# Designing an antibody Fv against a liver-like fatty acid-binding protein

## The starting design

The starting design is an antibody Fv, with a heavy chain (HC) and a light chain (LC), set against a liver-like fatty acid-binding protein from Phlebobranchia. Every structure and binding effect described here is computed rather than measured.

Target sequence: MVDAFLGTFVVETRNNFDGFMKGVGVPDEYIEIARKVFPTTEITKDGDSFTVKRIRPQKTTSNTFKLGEETEVETIKGDKVKVTINMVGSQMVTKGENYCVTTEMDGGKLKETITLKGHTLTRWSKRA

Starting design: VH: QVQLQESGAEVMKPGASVKISCKATGYTDTVGYDEWMKQRPGGGLEYIGEILPIPSPTYYNEKFKGKATFTADTSSNTAYMQLSSLTSEDSAVYYCARFDSDGYYWGQGTTLTVSS VL: DIELTQSPATLSVTPGDSVSLSCRASQSFFGYYHWYQQKSHEPPRLLIKYNDELASGIPSRFSGSGSGTDFTLSINSVETEDFGMYFCGQSNFILLTFGGGTKLEIK

Predicted complex (target, then binder):
């Protein structure tokens, strides 16, 4: 259930990182910098409200939401988009215009499949 | 609210090492990086780097790799910066800073004087 | 690497004046600009984060604007408590670069 996503997770591995970043328009110099940053994600729950905190050097963002309600999130590129976040089976699905994140547990790791402007990044985070 | 208390002023000889502490007090269940900055006389600020206390990743300005080393002790809510092989160029005020969900907090500064 | 040039070095004004402080980057870069205030014998204080967001507890007379390589801190109707040093900073997630500062002083 959704409680499996609660905790603190550090990105460990990525698939298609460079292709994704280039495809969404990040210049090569910035991709070199971004490759060195492994974000930490903290997911907590209070009643029916969830808080997802994305922690990077020099920038921390926080989003508090209820499932099924429209909210605003930042994409991995930093753009703000309106999304709705729901459970679909065992997956938490964040969906907005040209932006989708599917979150699931994969062998005890947090697996995120991020699609932005038709480009897809997959990453796995270990529980800290 | 979070308050950051740095260790006191230090007078050191060239070649020595020093360890500056930054203890957070107050409501501290927020997660965020502890940043370190250097300010020389004349007011210029330099970013040294930062550490996330849990799970303790570190990021360093390339200028300070080998000079500065960060550690953290989560049980005492204290971050540390060690400066090695001190020279007169290391004489400055050193600040720690932490941001949480709602704020960005700075320590009071630690004055380091390196003299023969 | 990014160099931030702040101008003017010193700006002398009378309380009630509206002023603009300039920060110019040597090149465009993917990241965010911040503005800090530092009064005598105090640590810096964040005023504006992420280009134009007012930091918590900062009066609305402060605002940030700009794009590309040119960024501005504006202070509408300077108050006596506003005199001091102002720094801009630019972050790219692994490096934070500061400008040399602008001193805002009473005329």
């Amino acid at each position: 259930m959704v409680d499996a996503f609660l905790g603190t997770f550090v990105v460990e591995t990525r698939n298609n990182f460079d292709g994704f970043m280039k495809g969404v328009g990040v210049p090569d110099e910035y991709i070199e910098i971004a490759r060195k940053v492994f974000p930490t994600t903290e997911i907590t729950k209070d009643g029916d409200s969830f808080t997802v905190k994305r922690i990077r050097p020099q920038k921390t963002t926080s989003n508090t939401f209820k499932l099924g309600e429209e909210t605003e999130v930042e994409t991995i590129k930093g753009d703000k988009v309106k999304v709705t976040i729901n459970m679909v089976g065992s997956q938490m699905v964040t969906k907005g215009e040209n932006y989708c994140v599917t979150t699931e547990m994969d062998g005890g790791k947090l697996k995120e499949t991020i699609t932005l402007k038709g480009h897809t990044l997959t990453r796995w985070s270990k529980r800290a | 609210q979070v308050q950051l208390q740095e260790s006191g002023a230090e007078v050191m000889k060239p070649g020595a090492s020093v360890k500056i502490s930054c203890k957070a007090t107050g409501y501290t269940d927020t997660v965020g990086y502890d940043e370190w900055m250097k300010q020389r006389p004349g007011g210029g600020l330099e970013y040294i780097g930062e550490i996330l206390p849990i799970p303790s990743p570190t990021y360093y300005n390339e200028k300070f790799k080998g000079k500065a080393t960060f550690t953290a002790d989560t049980s005492s809510n204290t971050a540390y910066m060690q400066l090695s092989s001190l020279t007169s160029e290391d004489s400055a005020v050193y600040y720690c800073a932490r941001f949480d969900s709602d704020g960005y907090y700075w320590g009071q500064g630690t004055t380091l004087t390196v003299s023969s | 690497d990014i160099e931030l040039t702040q101008s003017p070095a010193t700006l002398s004004v009378t309380p009630g004046d509206s002023v603009s402080l300039s920060c110019r980057a040597s090149q465009s870069f993917f990241g965010y600009y911040h503005w800090y205030q530092q009064k005598s014998h105090e640590p810096p204080r964040l005023l504006i984060k992420y280009n134009d967001e007012l930091a918590s507890g900062i009066p609305s007379r402060f605002s940030g604007s700009g794009s590309g390589t040119d960024f501005t801190l504006s202070i509408n109707s300077v108050e006596t408590e506003d005199f001091g040093m102002y720094f801009c900073g630019q972050s790219n997630f692994i490096l934070l670069t500061f400008g040399g500062g602008t001193k805002l002083e009473i005329k």

Numbering is sequential along each chain. Binder residues carry HC or LC, and residues without a prefix belong to the target.

The Fv straddles the target's P57–Q58 loop. HC Y33 lies against I55, R56 and P57, while HC F99 covers Q58, K59 and T60. CDR-H2 reaches across the strands to V10 and T40. CDR-L1 and CDR-L3 meet a helix at Y30 and I33, and LC Y32 and LC Y50 flank K59.

Each round edits the working design, the best one so far.

## Round 1: HC E50→G, LC F30→H, LC N92→I

With these edits, the binder is predicted to bind about as strongly as the starting design, which stays in place.

HC G50 gives up the glutamate's contacts with P57 and Q58, and LC H30 loses hold of Y30. However, the pose shifts: LC I92 rests on Y30 instead of I33, HC E35 hydrogen-bonds to Q58, and LC Y32 to E74. These gains may offset the losses.

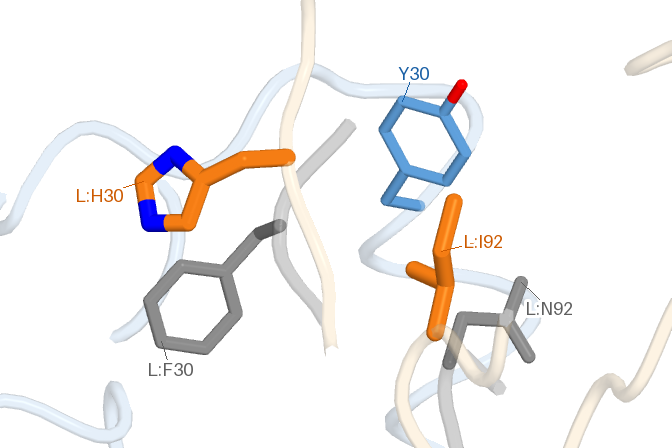
LC F30→H and LC N92→I near target Y30, with the old binder overlaid on the new pose, old side chains gray, new ones orange and target residues blue. Throughout, dashed lines are the polar contacts of just the one model drawn; the text follows the consensus of the predictions, so the two can differ.

## Round 2: HC V31→A, HC P55→Q

Once these edits are made, the modelled binder holds the target more tightly. This becomes the working design.

In CDR-H1, HC V31 touched I55 and bonded to K53 through its backbone, whereas the smaller alanine only grazes T8, E42 and I55. HC Q55 keeps the proline's contact with V10 but not with A128. The benefit may lie elsewhere, since LC F30 gains V26, LC N92 gains Y30 and LC F93 gains I33. Neither edit can be credited alone.

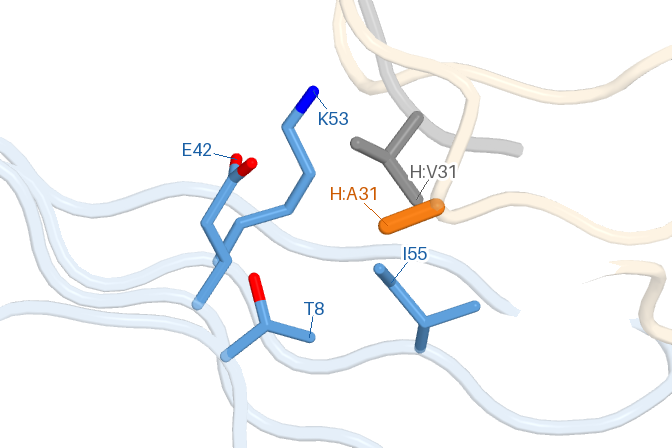
HC V31→A beside target T8, E42, K53 and I55.

## Round 3: HC Y33→E, HC E50→Q, HC Y59→D

Consider these edits together. Predicted affinity falls far below that of the working design, and they are discarded.

All the original residues touched P57, with HC Y33 also covering I55 and R56, and HC E50 bonding to Q58. The variant has no reliable pose, so its contacts cannot be read. Plausibly, short carboxylates are poor substitutes for aromatic rings against proline and isoleucine.

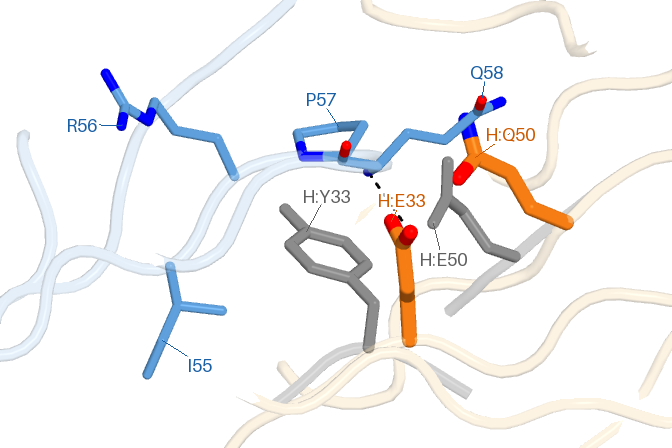
HC Y33→E and HC E50→Q with target I55, R56, P57 and Q58.

## Round 4: HC Y27→R, LC L95→I, LC L96→I

This variant probably binds about as strongly as the working design, which is kept.

HC position 27 and LC position 95 make no lasting target contact before or after. LC I96 sits more fully against Q58 than the leucine did, but HC E50 loses its hydrogen bond there. The interface appears to trade contacts without a net gain.

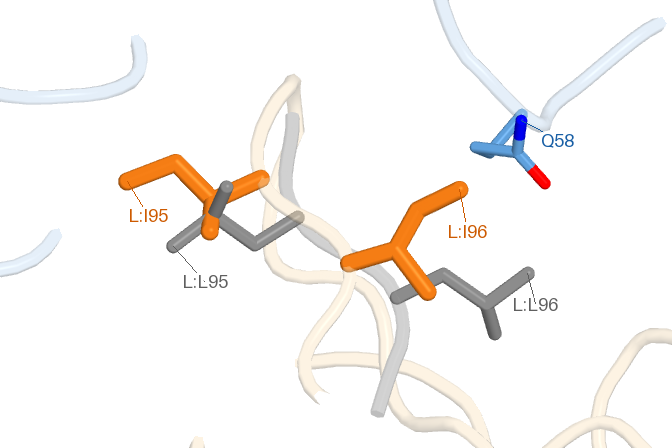
LC L96→I and LC L95→I near target Q58.

## Round 5: HC Y104→K, LC Y50→F

This pair is predicted to match the working design and is not carried forward.

HC position 104 stays clear of the target. In CDR-L2, removing the hydroxyl of LC Y50 removes a hydrogen bond to the T60 backbone, while the ring stays against K59. That bond seems dispensable, although new contacts, including HC L52 on I55, may compensate.

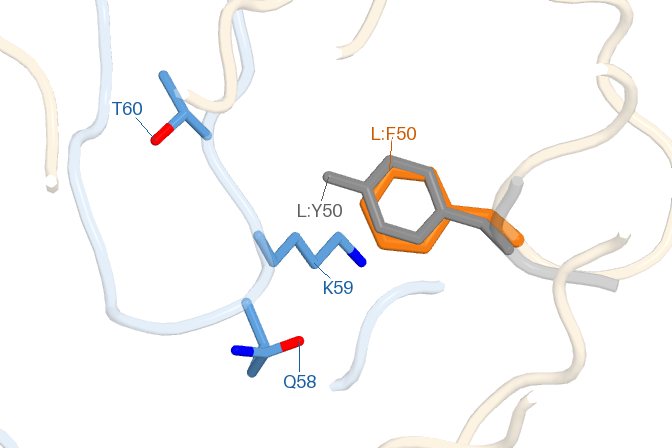
LC Y50→F beside target Q58, K59 and T60.

## Round 6: HC L52→M, HC S101→V, LC F93→L

With these substitutions in place, the binder is expected to bind more tightly. It becomes the working design.

HC L52 only brushed T40 and I55, but the longer, flexible methionine settles on T40. In CDR-H3, valine turns the serine's glancing contacts into packing on K53 and I55. LC L93 covers Y30, I33 and A34 as the phenylalanine did. HC Q55 also gains a hydrogen bond to K126.

Fuller nonpolar coverage of the strands is a likely explanation, remembering that lysine offers a hydrocarbon stem as well as a charge. The individual contributions are not separated.

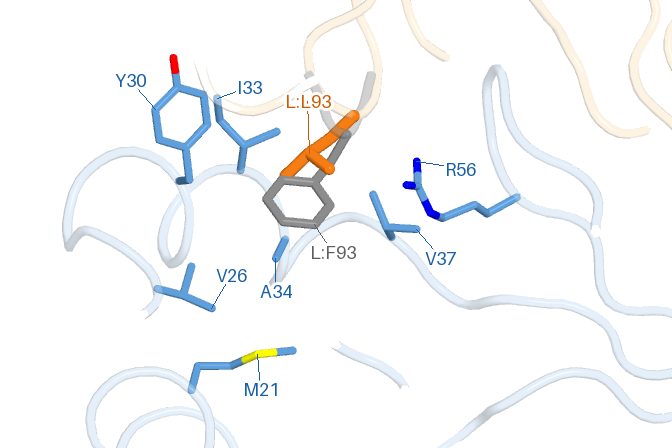
LC F93→L among target M21, V26, Y30, I33, A34, V37 and R56.

## Round 7: HC I54→L, LC F30→G

Relative to the working design, this pair lowers predicted affinity sharply and is dropped.

HC I54 only skimmed A128, whereas LC F30 lay against V26, P27 and Y30. No dependable pose emerges for the variant. Glycine removes the ring and makes the loop more flexible, so it is the likelier cause.

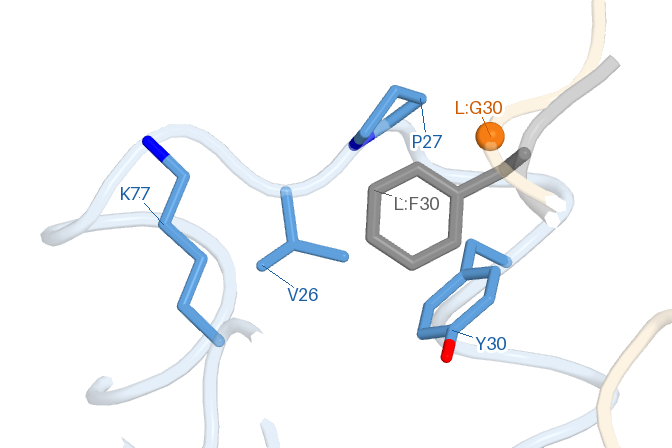
LC F30→G with target V26, P27, Y30 and K77.

## Round 8: HC S56→R, LC F30→G, LC L95→T

This variant probably binds much less strongly, so the working design stands.

LC G30 retains only a faint touch on Y30. HC position 56 remains out of contact, while LC T95 adds a backbone hydrogen bond to Q58. Even a new salt bridge from HC D100 to K53 does not rescue the design. Uncovering V26 and P27 plausibly costs more, alongside lost hydrogen bonds such as HC E35 to Q58.

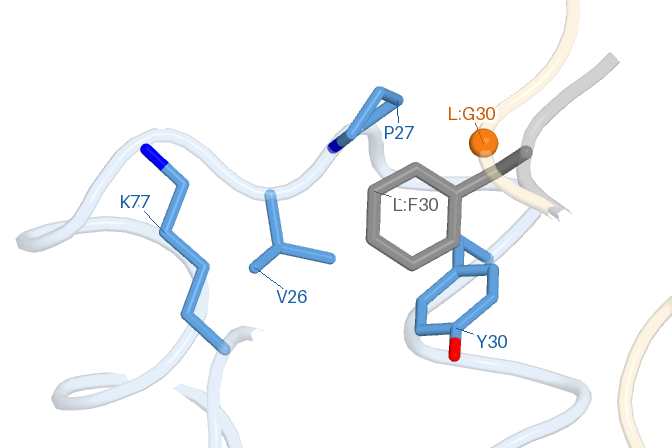
LC F30→G near target V26, P27, Y30 and K77.

## Round 9: LC F29→K, LC F30→Y

This binder is predicted to bind more weakly than the working design and is set aside.

LC K29 loses the phenylalanine's light touch on the target's Y30. LC Y30 keeps P27 and the target's Y30, and hydrogen-bonds to the K77 backbone, but it leaves V26. A polar hydroxyl may suit this nonpolar patch less well, though the lysine could also be responsible.

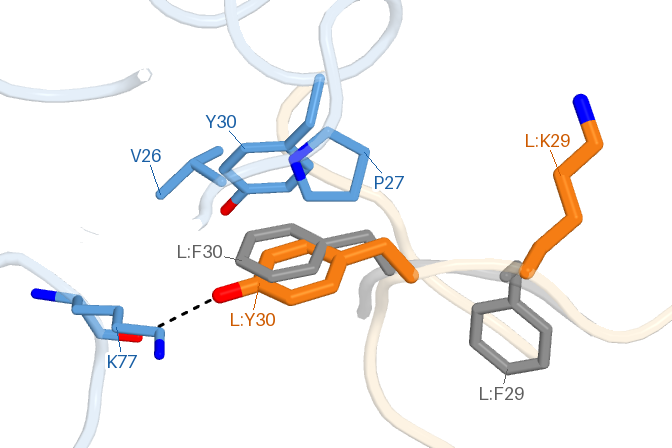
LC F30→Y and LC F29→K beside target V26, P27, Y30 and K77.

## Round 10: HC F99→V, LC F30→M

Once both rings are replaced, the modelled binder holds the target far more loosely. Neither edit is kept.

HC F99 spanned I55, Q58, K59 and T60, but valine scarcely reaches T60. LC M30 keeps V26 and Y30 and loses P27. Both replacements are hydrophobic, which suggests that reach and shape matter too.

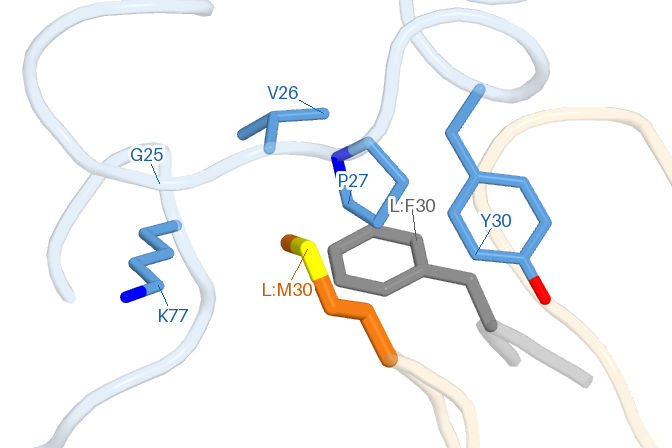
LC F30→M with target G25, V26, P27, Y30 and K77.

## Round 11: HC D29→S, LC N92→T

Consider this pair. Predicted affinity rises, and the variant becomes the working design.

HC D29 sat close to the like-charged E42, and its salt bridge to K53 had been lost in round 6. Neutral serine just touches E42, presumably relieving repulsion. LC T92 rests on Y30 as the asparagine did, and LC L95 gains I33. Either edit may contribute, and the gain comes despite LC F30 losing its backbone bond to Y30.

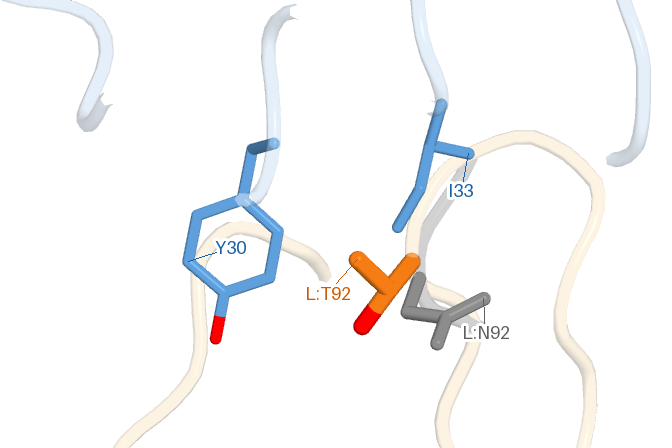
LC N92→T beside target Y30 and I33.

## Round 12: HC G32→L, HC P53→M

This variant probably binds far less strongly and is discarded.

HC G32 grazed I55, HC P53 made no lasting contact, and neither replacement engages the target. The contacts do not explain so large a drop. Glycine and proline have distinctive backbone preferences, so replacing them may disturb CDR-H1 and CDR-H2.

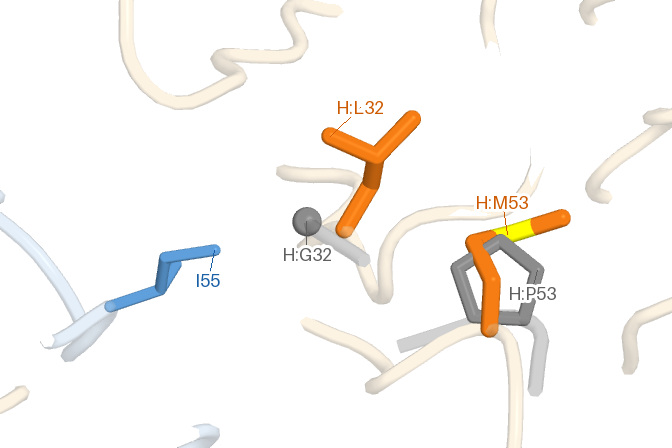
HC G32→L and HC P53→M near target I55.

## Round 13: HC Y59→P, LC Y32→W

These edits are predicted to weaken binding, and the working design is unchanged.

HC Y59 lay against K36 and hydrogen-bonded to its backbone, and proline does neither. LC W32 still covers K59 but lacks the tyrosine's hydrogen bond to it. Each tyrosine apparently contributes by combining a ring with a polar tip, though the two losses cannot be weighed separately.

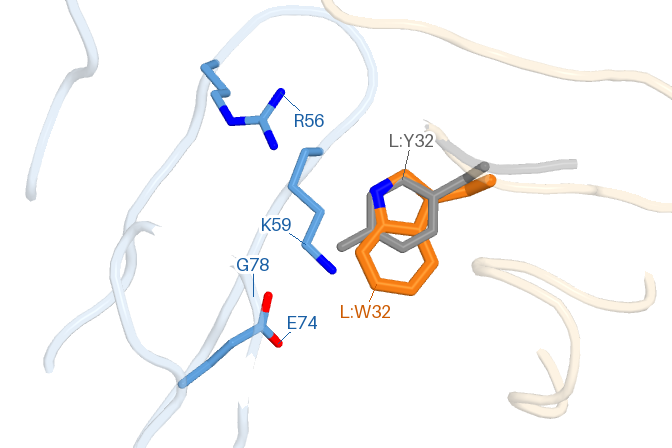
LC Y32→W among target R56, K59, E74 and G78.

## Round 14: LC F30→G, LC T92→N

With this pair in place, the binder is expected to bind much more loosely. It is not retained.

LC N92 still rests on Y30, but LC G30 loses V26, P27 and Y30. Earlier working designs tolerated that asparagine, so suspicion again falls on the glycine.

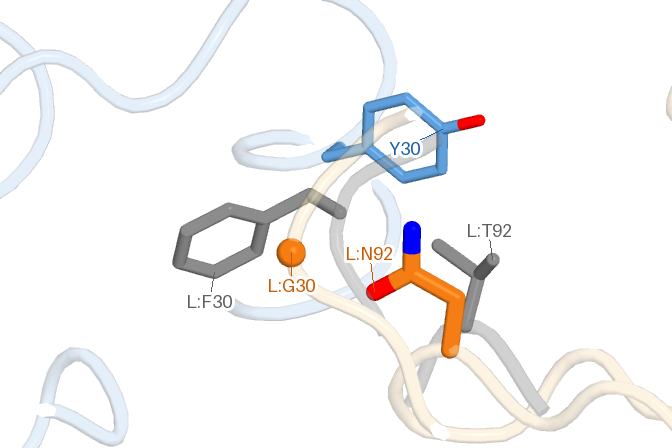
LC F30→G and LC T92→N near target Y30, with the old binder overlaid on the new pose.

## Round 15: HC T58→A, HC F99→N, LC F29→K

Relative to the working design, predicted affinity is greatly lowered, and these edits are dropped.

HC position 58 is out of contact either way, and LC K29 gains a salt bridge to E29. HC N99 leaves I55 and only brushes Q58, K59 and T60. As with valine in round 10, a smaller side chain seems unable to fill the ring's place.

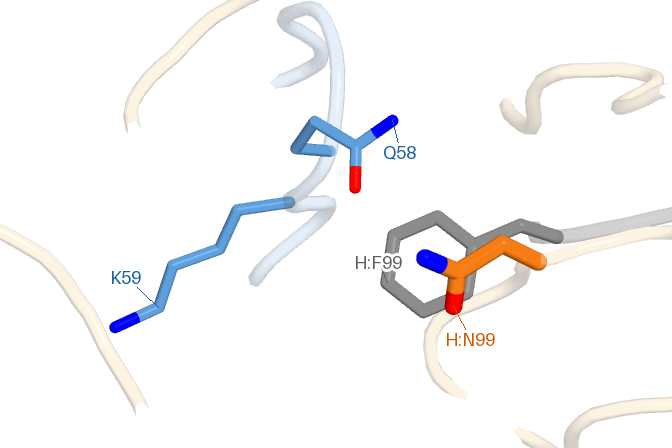
HC F99→N near target Q58 and K59, with the old binder overlaid on the new pose.

## The final design

The best design comes from round 11. It carries HC D29→S, HC V31→A, HC L52→M, HC P55→Q, HC S101→V, LC N92→T and LC F93→L. It is predicted to bind far more strongly than the start, with a confidently modelled interface.

Final design: VH: QVQLQESGAEVMKPGASVKISCKATGYTSTAGYDEWMKQRPGGGLEYIGEIMPIQSPTYYNEKFKGKATFTADTSSNTAYMQLSSLTSEDSAVYYCARFDVDGYYWGQGTTLTVSS VL: DIELTQSPATLSVTPGDSVSLSCRASQSFFGYYHWYQQKSHEPPRLLIKYNDELASGIPSRFSGSGSGTDFTLSINSVETEDFGMYFCGQSTLILLTFGGGTKLEIK

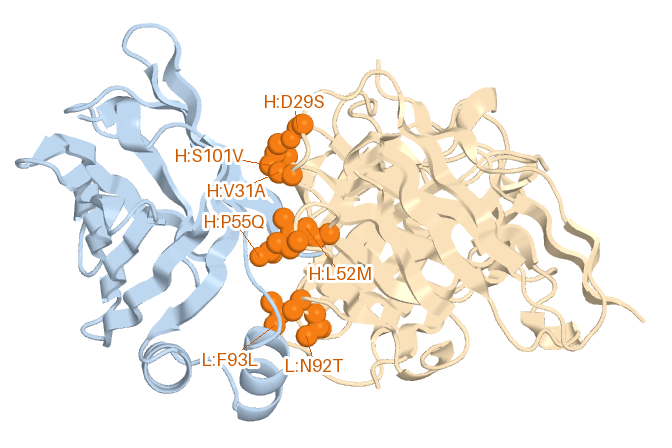
The whole final complex, with the target pale blue, the binder pale orange and side chains that differ from the start shown as orange spheres.

## What this target wants from a binder

The predictions favor aromatic rings at HC Y33 and HC F99, covering the stretch from I55 to T60, and at LC F30, against V26, P27 and Y30. They also favor keeping HC Y59 at K36 and LC Y32 at K59, where a tyrosine both packs and hydrogen-bonds.

Around these, the preferred designs place nonpolar HC M52 and HC V101 on the strands, and LC L93 and LC I94 on the helix near I33. A small neutral residue at HC position 29 suits the neighborhood of E42. HC E35 and HC D102 supply polar partners for Q58 and K53.

The predictions disfavor glycine at LC position 30, although histidine was tolerated there in a shifted pose. They also disfavor shrinking HC F99, putting acids in place of HC Y33 and HC Y59, and replacing HC G32 and HC P53 together. Since edits always came in groups, these preferences are inferences, best supported where a pattern recurs.